Nanobody variants against a DUF7674 domain-containing protein

The target was a DUF7674 domain-containing protein from the PVC group.

Target sequence: MSAWRREALKRLPECKRTIEEVDNPMALWTELLGKCEEAYTTSKEDMIRRFYEFAWWCWKSQSDDVRTAVACAFYEHLPRNPKMRRDLPRRFGRETFEELREVFCYLLSLQEAAEFDREYLEAEREFVRRTWRRAD

Starting nanobody, numbered sequentially rather than by an antibody scheme: QVQLQESGGGLVQAGGSLRLSCAASGTTEFIRGMGWYRQAPGKEREFVATILSGGSTDYADSVKGRFTISRDNAKNTVYLQMNSLKPEDTAVYYCAVQLMFGGGILYWGQGTQVTVSS

In silico complex, binder last:
Amino acid sequence: MSAWRREALKRLPECKRTIEEVDNPMALWTELLGKCEEAYTTSKEDMIRRFYEFAWWCWKSQSDDVRTAVACAFYEHLPRNPKMRRDLPRRFGRETFEELREVFCYLLSLQEAAEFDREYLEAEREFVRRTWRRAD
Amino acid sequence: QVQLQESGGGLVQAGGSLRLSCAASGTTEFIRGMGWYRQAPGKEREFVATILSGGSTDYADSVKGRFTISRDNAKNTVYLQMNSLKPEDTAVYYCAVQLMFGGGILYWGQGTQVTVSS
């Protein structure tokens, strides 16, 4: 069993059938994007978190196929889904956002990328402030 | 799961200094930020200081200039250097951690008592 399949089954047991049926990492992430979108629609917060944790594991992989798959079939599509786009500041701090910036912007025009960056930075700053200074 | 262990609390005279430590263990690769809150008897828990994984810091106005937060990334440990302590700093100090991808939930330590006598 491939390392990416074993890790997917461990982190996303709800998606077992899908994970077992796909032949490669690109096919996996093509399907998992849809499953993650469903998790947003049904407000499955714990499952959404595990999608991002698994995506990050794939992005840090030494396997070019695994890394390319998560970049092309998952991360590139997030800014064009309004619900997921608005949620990125809660999922990615500035350091990790900077690492993924080119991937997030790959399908965006220059103007769309500039707007996306501004929206992210404004919302991320407010999210951090509310998280830590809420009790003030 | 992440576990937090605070240490360094105690009794000190006004004008003195203390250094608090908080070591994180468990699933530490996803730490987005660490910080400190405090709670005095009969009062609500209040923000003291935070340090994010990129190194930026923030402080409550009441401690600015007197307290310094720092982090040892290799040890997943955050420190709070408390100088020029006042009786009003007397509280239980709680370490807190924010995890990546988790949507803003803070995880808390059990707290360490700091008592500043006049």

All structures and binding outcomes described here are computational predictions, and none was measured.

1. Should Phe101 to Leu be adopted in CDR3, the prediction ran, the target would be held far more weakly. The binder's phenylalanine had rested against target Tyr52, Glu53, Trp56, Arg91 and Phe92, while its backbone hydrogen-bonded to Arg91. With leucine, no reliable binding arrangement emerged. A smaller, branched side chain probably could not replace a flat ring in this aromatic-rich site. The starting design remained the running best.

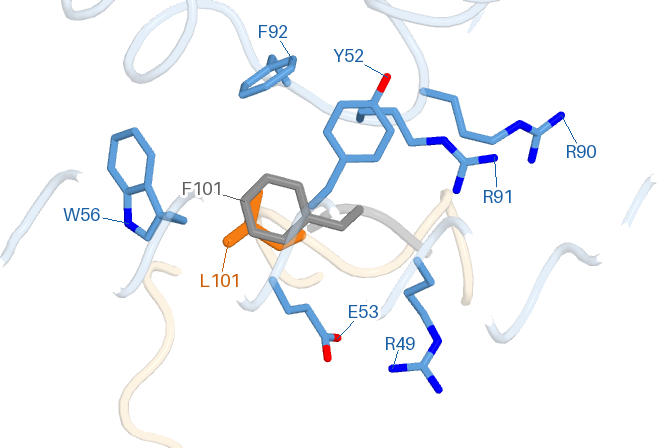
Phe101 to Leu near target Tyr52, Trp56, Arg91 and Phe92, with the old side chain gray, the new one orange and target residues blue. Only one of the repeated predictions is pictured each time, with dashes for its possible hydrogen bonds; the description keeps to bonds found in a majority of the models.

2. Leu52 to Ile, in CDR2, was predicted to be binding-neutral. Both isomers lay against target Val128, and the variant added a hydrogen bond from the backbone of binder Gly54 to target Glu95, with no evident benefit. The hydrophobic contact apparently tolerated either branching pattern. The edit was not kept.

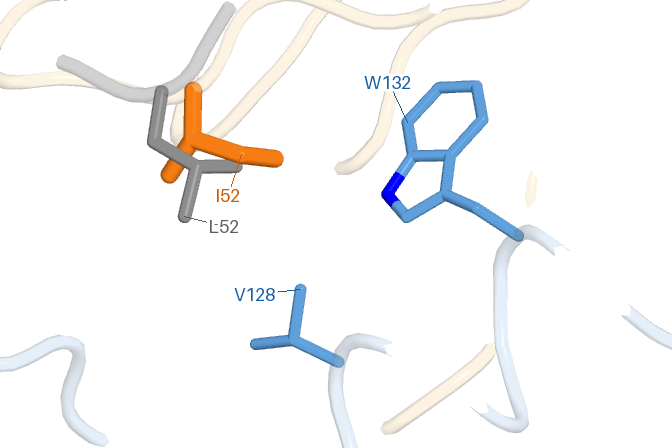
Leu52 to Ile beside target Val128 and Trp132.

3. What the variant combining Gly35 to Thr in CDR1 with Phe101 to Tyr in CDR3 did to predicted binding was reduce it sharply. Binder Gly35 had only grazed target Trp132, whereas Phe101 had occupied the site around target Tyr52, Trp56 and Phe92. The variant could not be placed on the target with confidence. Either the threonine side chain or the tyrosine hydroxyl might have crowded the interface, but their effects could not be separated. Both edits were dropped.

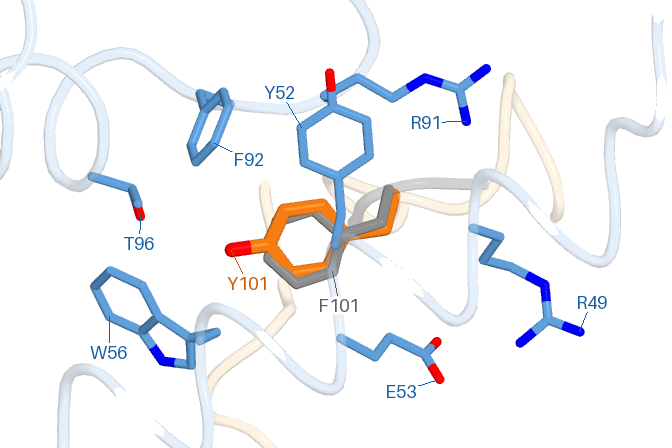
Phe101 to Tyr among target Tyr52, Glu53, Trp56, Arg91 and Phe92.

4. Computed affinity following Leu52 to Tyr in CDR2, with the running best as reference, decreased. The binder's new tyrosine kept the contact with target Val128 and also reached Trp132, so the contacts alone did not explain the decline. Since isoleucine had been tolerated, the position may have suited a compact aliphatic group better than a long ring with a polar tip. Leucine stayed.

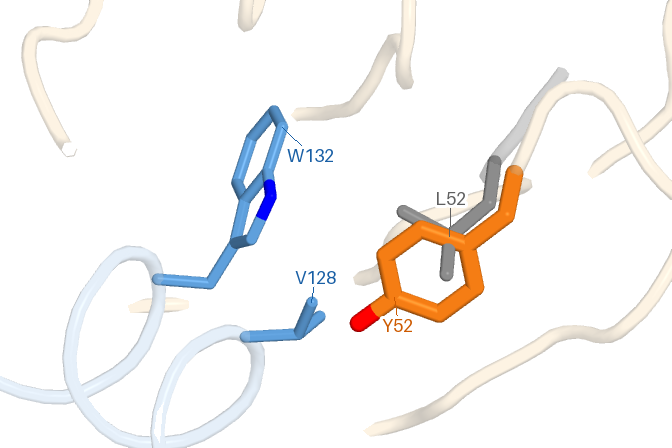
Binder Leu52 to Tyr beside target Val128 and Trp132.

5. The predicted verdict on Phe101 to Asp in CDR3 was a severe setback. The ring's contacts with target Tyr52, Trp56 and their neighbours gave way to a complex too uncertain to interpret. Aspartate offered little nonpolar surface, and its charge would be costly to bury near target Glu53, even with Arg91 close by. As with leucine, loss of the ring was a likely cause, and phenylalanine was retained.

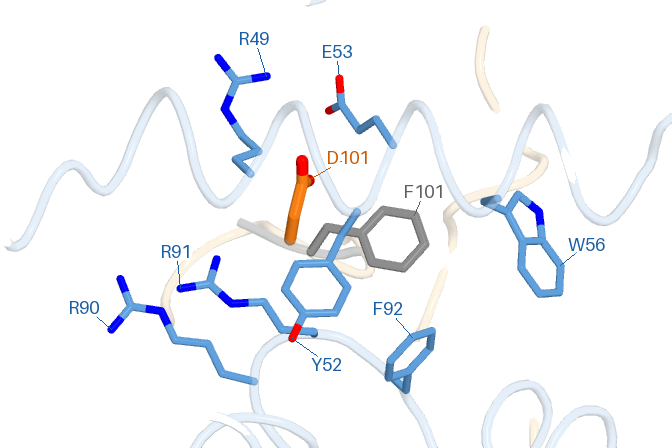
Phe101 to Asp among target Tyr52, Glu53, Trp56 and Arg91.

6. With Gly102 to Gln in place in CDR3, the binder outperformed the running best in the predictions. Glycine had made only glancing contact with target Glu45, Arg49 and Arg91, whereas glutamine settled against Arg49. Elsewhere, binder Arg32 gained a hydrogen bond to the backbone of target Phe92 and binder Met100 reached target Trp56, although the backbone of binder Gly103 lost its bond to target Arg90. A neutral polar side chain plausibly suited this mixed-charge surface and helped seat the loop. This variant became the running best.

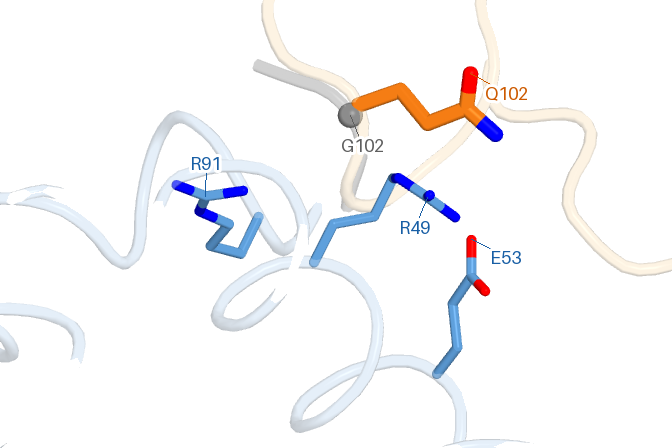
Gly102 to Gln near target Arg49, Glu53 and Arg91.

7. Were Gly103 to Ala adopted in CDR3, the target was expected to be held about equally tightly. Glycine had skimmed target Arg90 and Phe127, and alanine did likewise while also brushing Glu45. Binder Phe30 lost a contact with target Trp56. There seemed to be room for a methyl group but little for it to gain, and the edit was set aside.

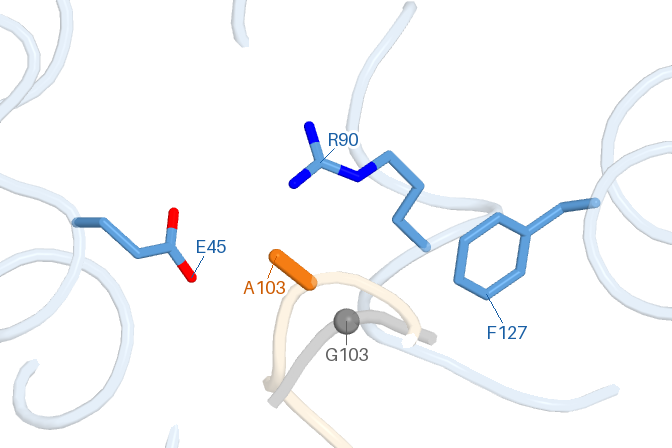
Gly103 to Ala near target Glu45, Arg90 and Phe127.

8. Gln102 to Arg, in CDR3, was a loss for modelled binding. Arginine preserved the contact with target Arg49 and formed a salt bridge to target Glu53, but it also brought its own positive charge close to that of Arg49. Binder Met100 meanwhile lost touch with target Trp56. Repulsion may have outweighed the new ion pair, a cost that neutral glutamine avoided. Glutamine was retained.

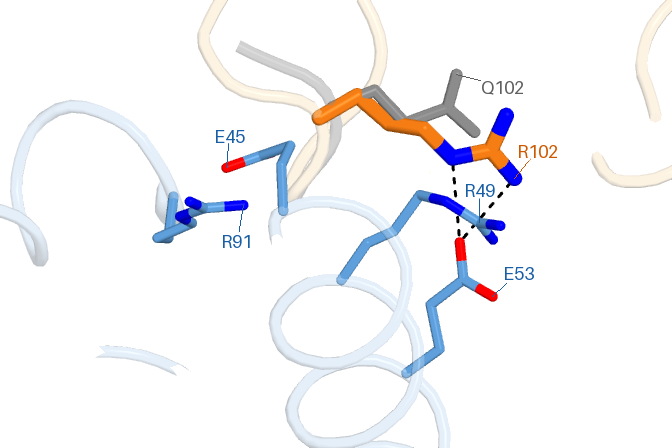
Gln102 to Arg near target Glu45, Arg49, Glu53 and Arg91.

9. The effect of Arg32 to Trp in CDR1 on computed binding was a drastic reduction. The binder's arginine had hydrogen-bonded to the backbone of target Pro89, Arg90 and Phe92, formed a salt bridge with Glu124, and lain against Gly93 and Phe127. The tryptophan variant yielded no trustworthy complex. Arginine can donate hydrogen bonds to several carbonyls at once, as at this helix end, and a bulky, neutral indole presumably could replace neither that network nor the charge. The edit was discarded.

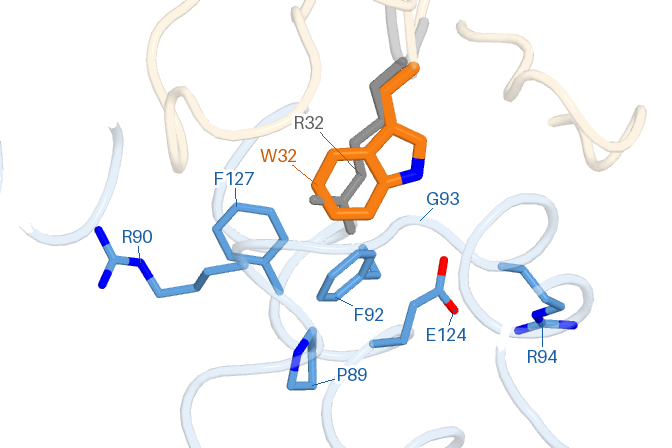
Arg32 to Trp near target Pro89, Arg90, Phe92, Glu124 and Phe127.

10. Predicted affinity following Phe101 to Asn in CDR3 fell far below that of the running best. Asparagine touched target Arg49 and Arg91, hydrogen-bonded to Arg91 and made a backbone bond with Arg90, but it gave up Tyr52, Glu53, Trp56 and Phe92. Binder Phe30, Met100 and Gln102 also lost their respective contacts with target Glu53, Thr96 and Arg49. The ring therefore appeared to position its neighbours as well as fill its own site, and polar bonds did not compensate. Phe101 stayed.

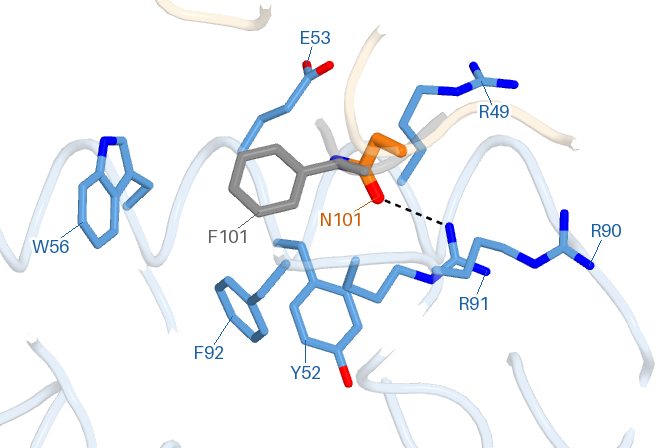
Phe101 to Asn among target Arg49, Tyr52, Trp56, Arg90 and Arg91.

11. In summary, Asp58 to Lys in CDR2 was a predicted setback. Aspartate had formed a salt bridge with target Arg133, whereas lysine found no lasting partner. The backbone of binder Tyr59 also lost its hydrogen bond to Arg133, and framework Phe47 exchanged its contact with Arg133 for one with target Arg134. Reversing the charge probably displaced the target's arginine and undid the interactions around it. Aspartate was kept.

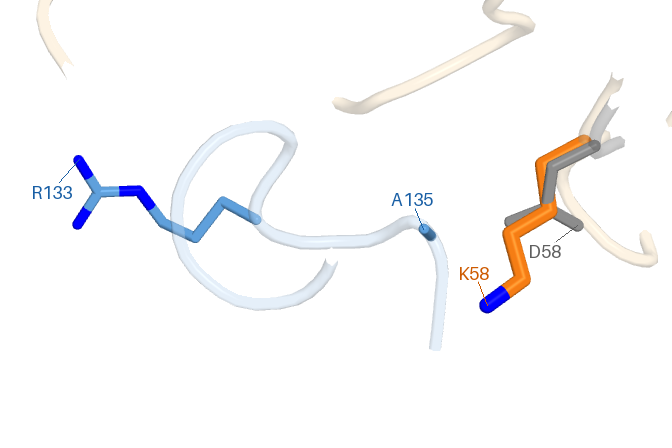
Asp58 to Lys near target Arg133 and Ala135.

12. With Gly35 to Pro in place in CDR1, the modelled binder badly underperformed the running best. Glycine had been at the fringe of contact with target Trp132, and with proline no dependable complex was obtained. Proline adds bulk, restricts the backbone and removes an amide hydrogen, so it may have distorted the binder's strand or intruded on the tryptophan's space. Crowding would also fit the earlier variant containing Thr35, although that one carried another edit. Glycine remained.

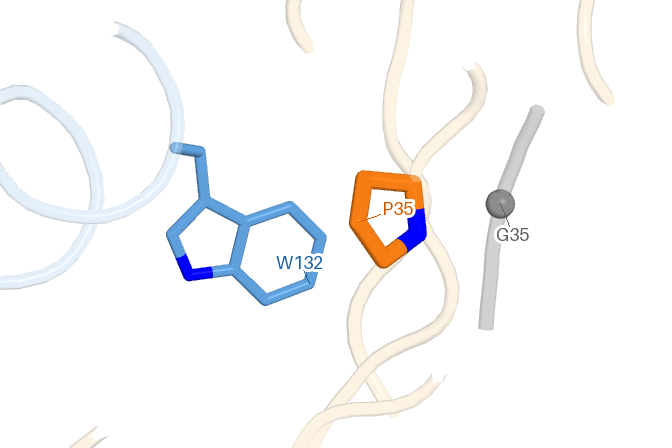
Gly35 to Pro beside target Trp132.

13. Should Thr50 to Tyr be adopted in CDR2, the calculations indicated, the target would be held more tightly. Threonine had touched only target Trp132, while tyrosine spanned both Trp132 and Val128. The larger ring probably covered more of this hydrophobic helix face, and the gain came even though binder Met100 lost its contact with target Trp56. A similar pair of contacts had not helped at binder position 52, suggesting that the ring's placement mattered. This variant became the running best.

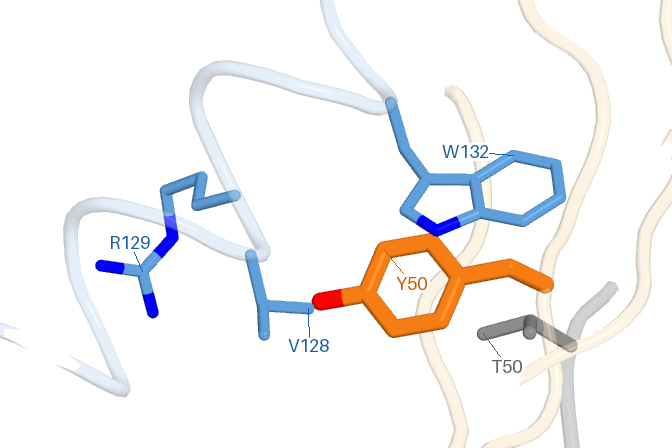
Thr50 to Tyr beside target Val128, Arg129 and Trp132.

14. Tyr50 to Thr in CDR2, together with Met100 to Lys in CDR3, was a heavy loss for predicted binding. Threonine kept the contact with target Trp132 but no longer reached Val128. Lysine replaced methionine's nonpolar contact with target Thr96 by a hydrogen bond. Reduced hydrophobic coverage and the cost of desolvating a charge could both have contributed, and this variant could not apportion the loss. Neither edit was carried forward.

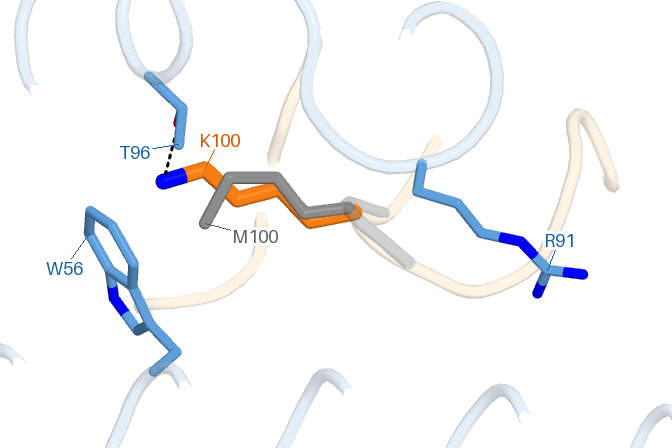
Met100 to Lys near target Trp56, Arg91 and Thr96.

15. What the variant pairing Ser56 to Gly in CDR2 with Leu106 to Lys in CDR3 did to computed binding was improve it. Binder position 56 had no persistent target contact before or after. Leucine had lain against target Thr131 and Trp132, whereas lysine engaged nothing consistently. These contacts did not account for the gain. Glycine may have eased a turn, or a solvent-facing lysine may have let CDR3 rearrange, but neither edit was tested alone. Both were carried into the new running best.

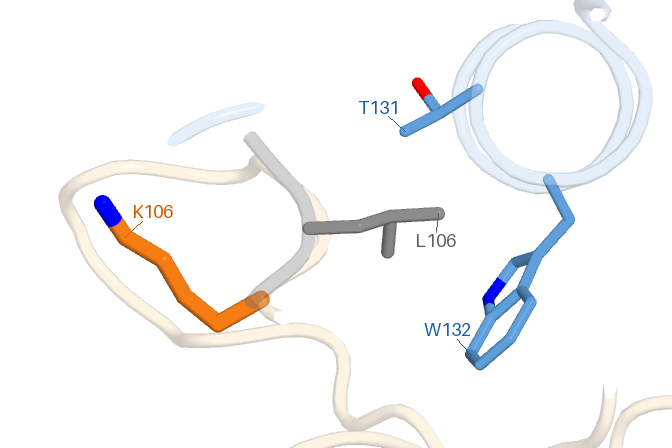
Leu106 to Lys near target Thr131 and Trp132.

16. Expected affinity following Gly103 to Ser in CDR3 decreased relative to the running best. Glycine had lightly touched target Arg90, Phe127 and Thr131, while serine made fuller contact with Arg90 and Phe127. Because alanine had been neutral in an earlier background, the hydroxyl was a plausible liability, perhaps being partly buried without a hydrogen-bonding partner. The edit was not kept.

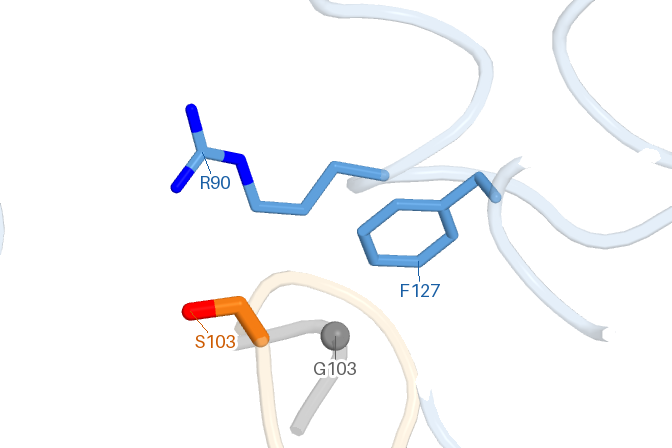
Gly103 to Ser beside target Arg90 and Phe127.

17. The predicted verdict on Tyr50 to Thr in CDR2, now made alone, was a major setback. Threonine again retained target Trp132 and lost Val128, supporting the inference that the ring's wider coverage mattered. This reversal might have sufficed to explain the loss in variant 14, which left the effect of Met100 to Lys unresolved. Tyrosine was retained.

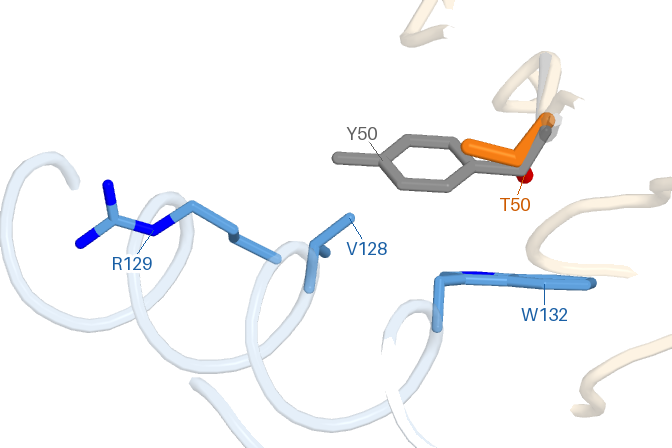
Tyr50 to Thr beside target Val128, Arg129 and Trp132.

The best design overall was variant 15, which carried Thr50 to Tyr, Ser56 to Gly, Gly102 to Gln and Leu106 to Lys. It was predicted to bind far better than the starting design, and its interface was modelled with confidence.

Final sequence: QVQLQESGGGLVQAGGSLRLSCAASGTTEFIRGMGWYRQAPGKEREFVAYILSGGGTDYADSVKGRFTISRDNAKNTVYLQMNSLKPEDTAVYYCAVQLMFQGGIKYWGQGTQVTVSS

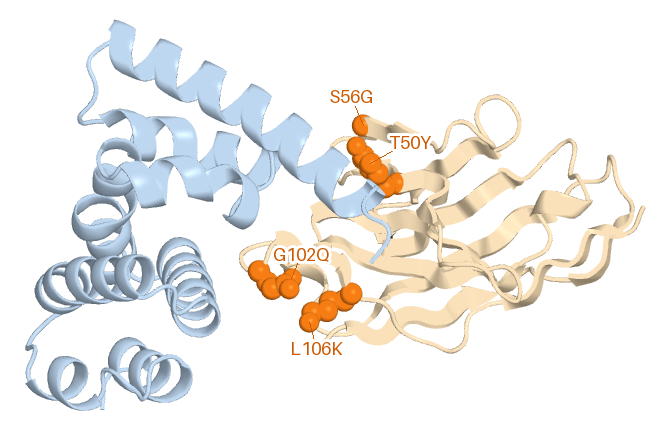
The whole final complex, with the target pale blue, the binder pale orange and the side chains that differ from the start shown as orange spheres.

The predictions favored a binder that engaged two hydrophobic sites on this target. The site formed by target Tyr52, Glu53, Trp56, Arg91 and Phe92 called for phenylalanine at binder position 101, where aliphatic, acidic and amide replacements all fared far worse. At the other, target Trp132 was surrounded by binder Tyr37, Phe47, Tyr50, Ala96, Gln98 and Ile105, the last of which touched target Thr131 and Trp132 in the final model, as Leu106 had at the start. Here the predictions favored tyrosine at binder position 50, reaching across to target Val128, leucine or isoleucine at 52, and glycine left in place at 35.

Around these sites, they favored matched polar groups: binder Arg32 for target Glu124 and the backbone of Pro89, Arg90 and Phe92; binder Asp58 for target Arg133 and, in the final model, Arg129; and neutral Gln102 beside target Arg49. Gly56 and Lys106 were supported only as a pair. The predictions disfavored positive charge at binder positions 58 and 102, tryptophan at 32, proline at 35, tyrosine at 52 and serine at 103, where glycine or alanine sufficed.